Researcher: The target is a glutaredoxin domain-containing protein from Pseudomonadota, and the binder is a nanobody.

Target sequence: MKTAVVYRMVKPDHVCPFGLKALDLLERNGYQVEDKHLTNDAETQALKDKLNVKTTPQIFIDGERIGGYDDLQAFFWQRGF

Starting nanobody: EVQLLESGGGEVQPGGSLRLSCAASGFTIGSALMSWYRQAPGKQREWVSVIFRSGRIDYAESVKGRFTISRDNAKNTLYLQMSSLRAEDTAVYYCAKFDDGPHDSDDDYWGQGTLVTVKP

Folding the sequences together gives this model.
């Protein structure tokens, strides 16, 4: 079972479609996903600062940061047959 | 052509129930990432529920335990069973199909919405 970690924004009034798309894409590729919610702007900014990134979601596979949703798509495109 | 047609909205008393339907065409609903969103007047569209291609389901905390998302692959239809309705559930409800293309500008598909009004 392959595993991944996704950090994504989940607020009462906002769940970004890209977070949902990232989860779905990983699941379709056989990953069990650890879904880590950023529930407010402070947590979200703290993650962005720690990772030196400007956007969410942020995805990790085998401890390596893949990046955001577009980077995840590229990751699987490189491995497509 | 992908099309989504919501129905089943209407007026209901607090505590009541409604079932919304989203008839899909142009794709197979059981192989798609499908979601319900809602938008109350003057507010941003907010997420309600999702069913992933795997069949896994999740809900917004505000509706958990009261709403149930499901799909009927034979009818190519997505459902939202709503119960214990409250005034704050009043909104236009939208069915969405999320595509995964190589670019952020790949369009998601949205229905026209169905109005749910919970009387005060």
């Amino acid at each position: 079972m392959k595993t991944a970690v996704v950090y994504r924004m989940v607020k009462p009034d906002h769940v970004c479609p890209f977070g949902l798309k990232a989860l779905d894409l990983l699941e379709r590729n056989g990953y069990q996903v650890e879904d880590k919610h950023l529930t407010n702007d402070a947590e979200t900014q703290a993650l962005k600062d720690k990772l030196n990134v400007k956007t969410t979601p942020q995805i990790f596979i085998d401890g390596e940061r893949i990046g955001g949703y577009d980077d995840l798509q590229a990751f699987f495109w490189q491995r497509g047959f | 052509e992908v099309q989504l047609l919501e129905s089943g909205g209407g007026e209901v008393q607090p505590g009541g129930s409604l079932r919304l339907s989203c008839a899909a065409s142009g794709f197979t609903i059981g192989s798609a990432l499908m979601s319900w969103y809602r938008q109350a007047p003057g507010k941003q569209r907010e997420w309600v529920s999702v069913i992933f291609r795997s069949g896994r389901i999740d809900y917004a905390e505000s509706v958990k335990g009261r709403f149930t998302i499901s799909r009927d692959n034979a009818k190519n239809t997505l459902y939202l069973q709503m119960s214990s309705l409250r005034a704050e559930d009043t909104a236009v409800y939208y069915c969405a199909k999320f595509d995964d293309g190589p670019h952020d500008s790949d369009d998601d598909y949205w229905g026209q919405g169905t109005l749910v009004t919970v009387k005060p």

Numbering each chain sequentially, where is the site?

Modeller: It centres on the target's helix from P17 to R28 and the preceding loop. The structures and every change in binding are computed, not measured.

Researcher: What does the first step, S54→T + D99→S, do?

Modeller: Predicted affinity rises, and this becomes the parent sequence. In CDR2, position 54 trades a hydrogen bond with target E27 for packing against E27 and R28. In CDR3, position 99 loses its backbone hydrogen bond to target K21. Either swap could be responsible.

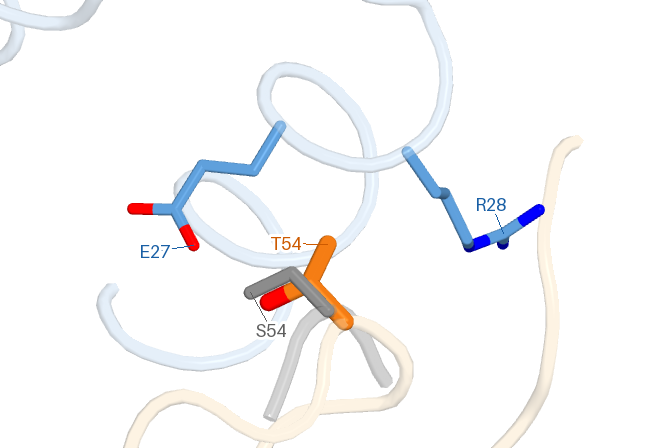
S54→T beside target E27 and R28, with the old side chain gray, the new one orange and target residues blue. The close-ups each come from a single predicted structure, whose polar contacts are dashed; a bond that most other predictions lack is treated as absent in the text.

Researcher: And D58→E + S99→T?

Modeller: Predicted affinity rises again, so both are kept. D58 had no stable contact, whereas the longer glutamate forms a salt bridge with target R8, despite lying near target D35. T99 restores the backbone bond to target K21. Binder Y37 and V50 lose contacts, and the swaps' effects can't be separated.

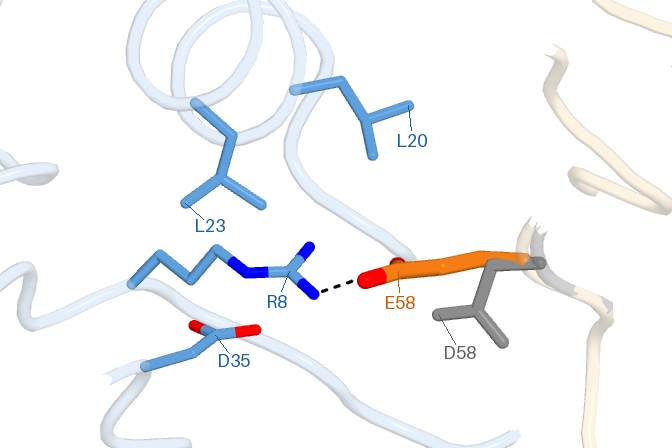
D58→E with target R8, L20, L23 and D35.

Researcher: What about F98→Y?

Modeller: It brings a rise in predicted affinity and joins the parent sequence. Phenylalanine lay against target P17 and K21; tyrosine also reaches L20, as binder L33 and V50 now do. Fuller burial of that hydrophobic leucine probably explains the gain.

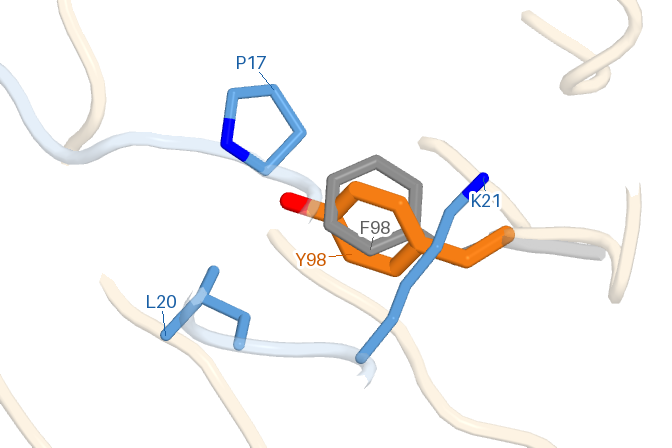
F98→Y with target P17, L20 and K21.

Researcher: How does Y98→I + D100→G fare?

Modeller: Predicted affinity falls sharply, so the parent sequence stays. The swaps remove the ring covering target P17, L20 and K21 and the charge paired with target R28. Either loss might matter, but no reliable bound structure emerges.

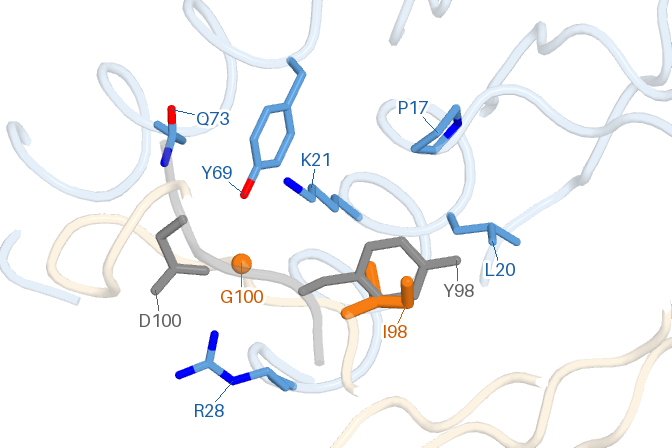
Y98→I + D100→G with target P17, L20, K21, R28 and Q73.

Researcher: And L33→I + S35→D, in CDR1?

Modeller: There is a large fall in predicted affinity, and the binder can't be placed with confidence. L33 rested on target L20, K21 and D24, while S35 grazed L20. Isoleucine's branching may fit poorly, or the new charge may be costly beside a leucine.

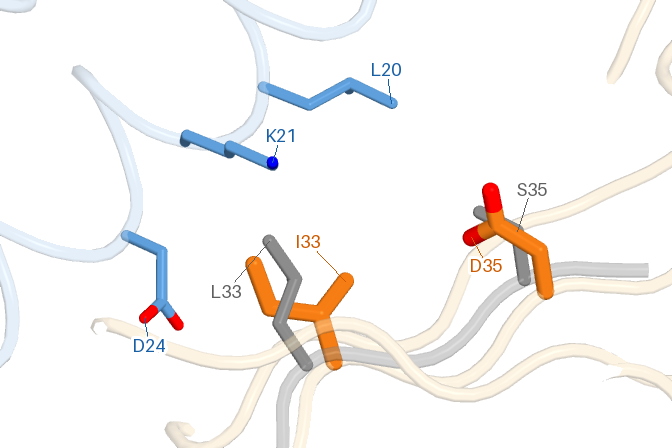
L33→I + S35→D with target L20, K21 and D24.

Researcher: What happens with R56→L + Y98→H?

Modeller: Predicted affinity falls steeply. Leucine still touches target E27 but can't form arginine's salt bridge. Histidine keeps target K21 while giving up P17 and L20. Lost charge pairing and thinner packing may both contribute.

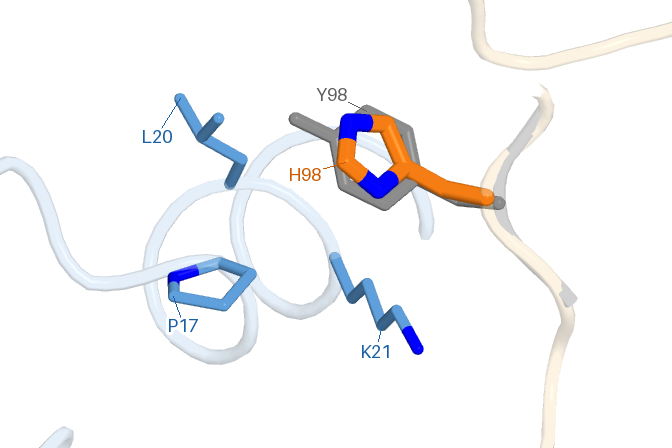
Y98→H with target P17, L20 and K21.

Researcher: And L33→F + D104→S?

Modeller: Predicted affinity falls. Phenylalanine meets the same target residues as leucine, and position 104 stays peripheral. However, binder V50 leaves target L20, and binder H103 leaves target F18 and T55. The bulkier ring may shift the fit, though this step doesn't isolate it.

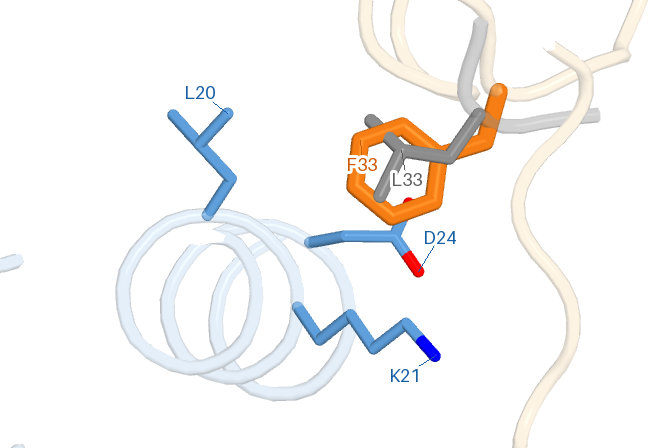
L33→F with target L20, K21 and D24.

Researcher: What does L33→K do?

Modeller: It causes a large fall in predicted affinity, with no dependable binding arrangement. Lysine could in principle pair with target D24, but it probably disrupts leucine's packing and brings positive charge near target K21.

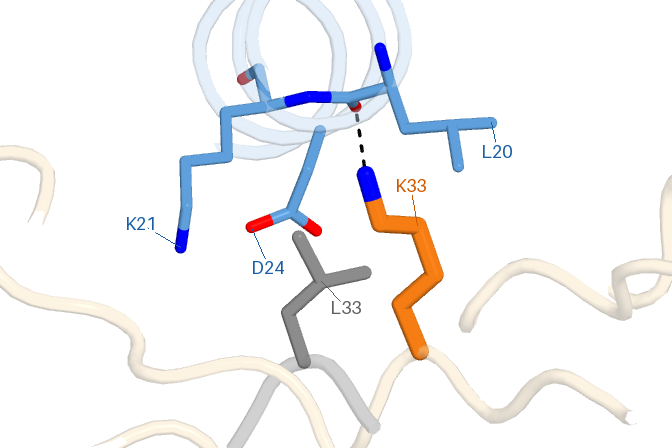
L33→K with target L20, K21 and D24.

Researcher: How about H103→A + D108→L?

Modeller: Predicted affinity holds about level, and neither swap is kept. Alanine loses histidine's contacts with target T55 and T56 but retains F18 and the backbone bond to D70. Leucine gives up the salt bridge to target K21, but binder D107 forms one instead, which may compensate.

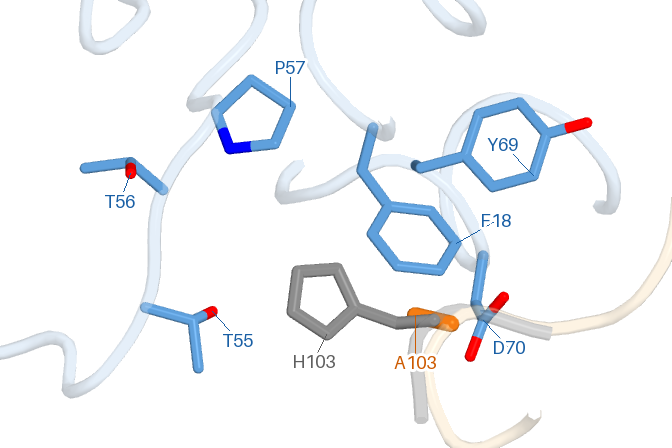
H103→A with target F18, T55, T56 and D70.

Researcher: And L33→A?

Modeller: Predicted affinity falls a long way, leaving the bound structure uncertain. Alanine is presumably too short to fill leucine's space against target L20, K21 and D24.

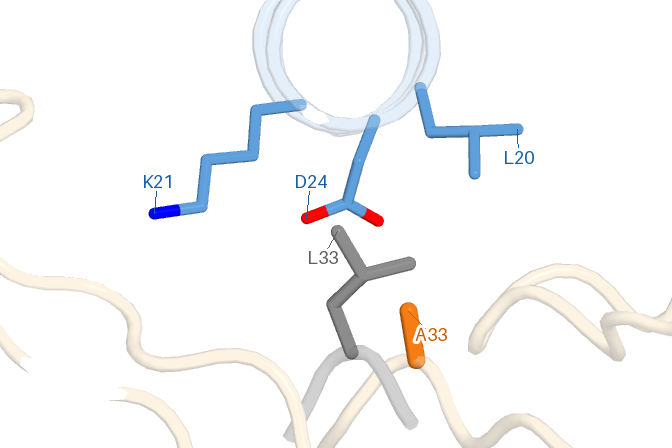
L33→A with target L20, K21 and D24.

Researcher: What comes of T99→Y?

Modeller: Predicted affinity is essentially unchanged, so T99 stays. Both residues bond to target K21 through the backbone, which may explain the tolerance. Elsewhere, binder H103 loses contacts while E61, S62 and G101 gain some.

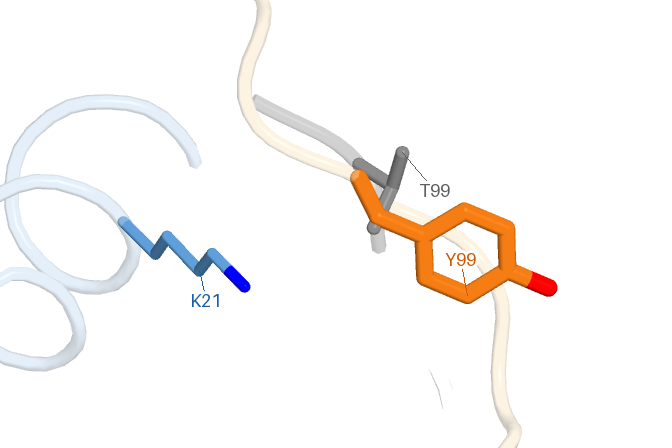
T99→Y with target K21.

Researcher: And F52→Y + D100→R?

Modeller: This step gives a steep fall in predicted affinity. The ring at 52 keeps target L23 and D24 but loses L20. Arginine preserves the backbone bond to target Q73 but forfeits the salt bridge with R28, and binder H103 also loses contacts. The added hydroxyl and the charge reversal are both plausible causes.

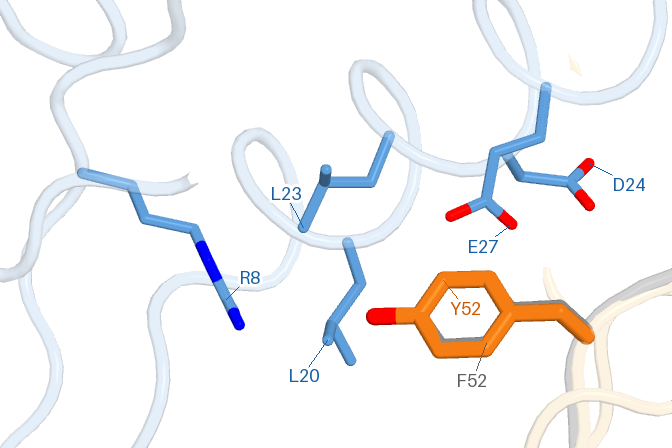
F52→Y with target R8, L20, L23, D24 and E27.

Researcher: What about S105→T?

Modeller: Predicted affinity hardly moves, and the swap isn't adopted. Serine only brushed target F18, and threonine makes no lasting contact, so little seems to depend on this position.

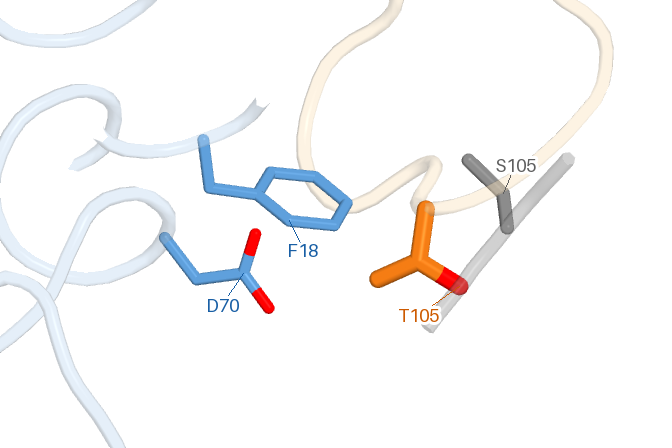
S105→T with target F18 and D70.

Researcher: And T99→S?

Modeller: There is no real change in predicted affinity, so the parent sequence stands. The backbone bond to target K21 survives, suggesting that threonine's methyl group is dispensable. Binder H103 lets go of target T55 and T56 at no apparent cost.

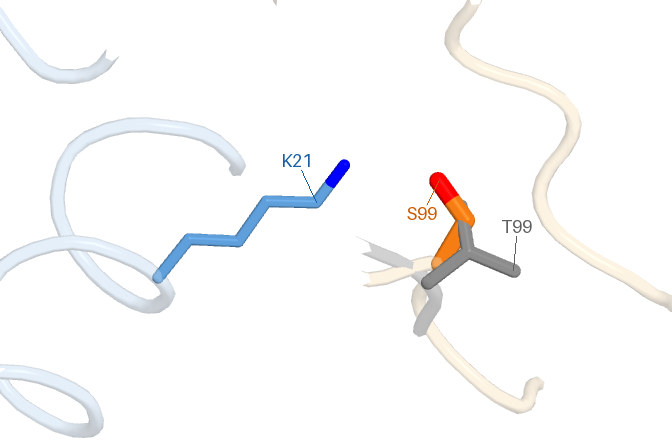
T99→S with target K21.

Researcher: How does R53→H + D100→W turn out?

Modeller: Predicted affinity falls heavily. Both new rings hydrogen-bond to target D24 and lie against R28, but the salt bridges from binder R53 to target D24 and binder D100 to target R28 disappear. The new contacts seem a poor substitute for charge pairing, though neither swap can be singled out.

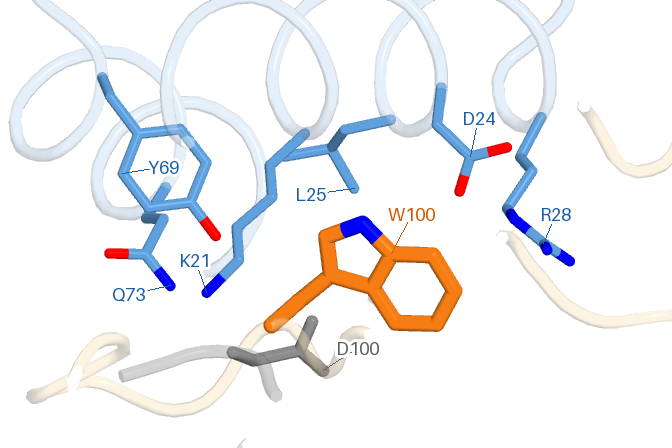
D100→W with target K21, D24, L25, R28 and Q73.

Researcher: And L33→Q + D108→R?

Modeller: Predicted affinity stays about the same, and neither is carried forward. Glutamine keeps leucine's contact with target D24 and hydrogen-bonds to the backbone of L20, perhaps offsetting lost packing. Position 108 trades its salt bridge with target K21 for contact with P17, while binder G101 and D107 engage that lysine.

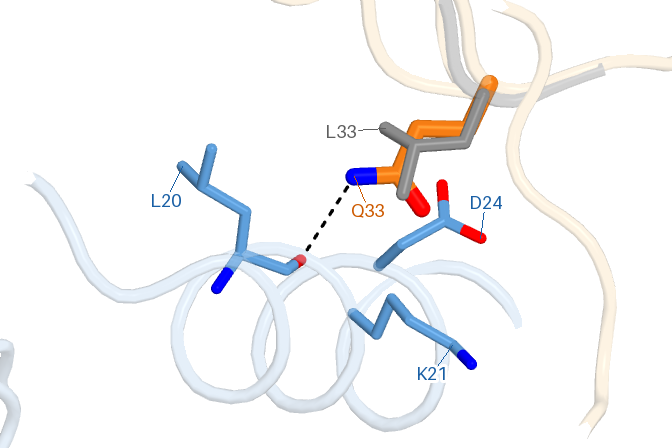
L33→Q with target L20, K21 and D24.

Researcher: Which design is best overall?

Modeller: The one carrying S54→T + D58→E + F98→Y + D99→T. Its predicted affinity is far above the start, and its interface is modelled with confidence.

Final sequence: EVQLLESGGGEVQPGGSLRLSCAASGFTIGSALMSWYRQAPGKQREWVSVIFRTGRIEYAESVKGRFTISRDNAKNTLYLQMSSLRAEDTAVYYCAKYTDGPHDSDDDYWGQGTLVTVKP

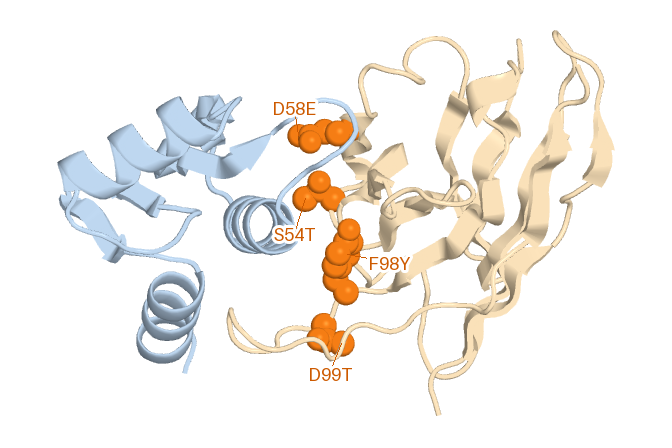
The whole final complex, with the target pale blue, the binder pale orange and side chains that differ from the start as orange spheres.

Researcher: What does this target want from a binder?

Modeller: The predictions favor close packing around target L20 by binder L33, V50, F52 and Y98. Tyrosine is preferred to phenylalanine at 98. Position 33 appears to need a medium-sized, uncharged side chain: avoid alanine and lysine, while glutamine is tolerated alongside another swap. Isoleucine and phenylalanine look unfavorable there, though each came only in a pair.

Around that core, they favor complementary charges: binder R53, R56, E58 and D100 facing target D24, E27, R8 and R28, respectively. That evidence also comes from paired swaps. Binder positions 99, 103, 105 and 108 leave room for variation, so explore there, and avoid thinning the core or breaking those surrounding salt bridges.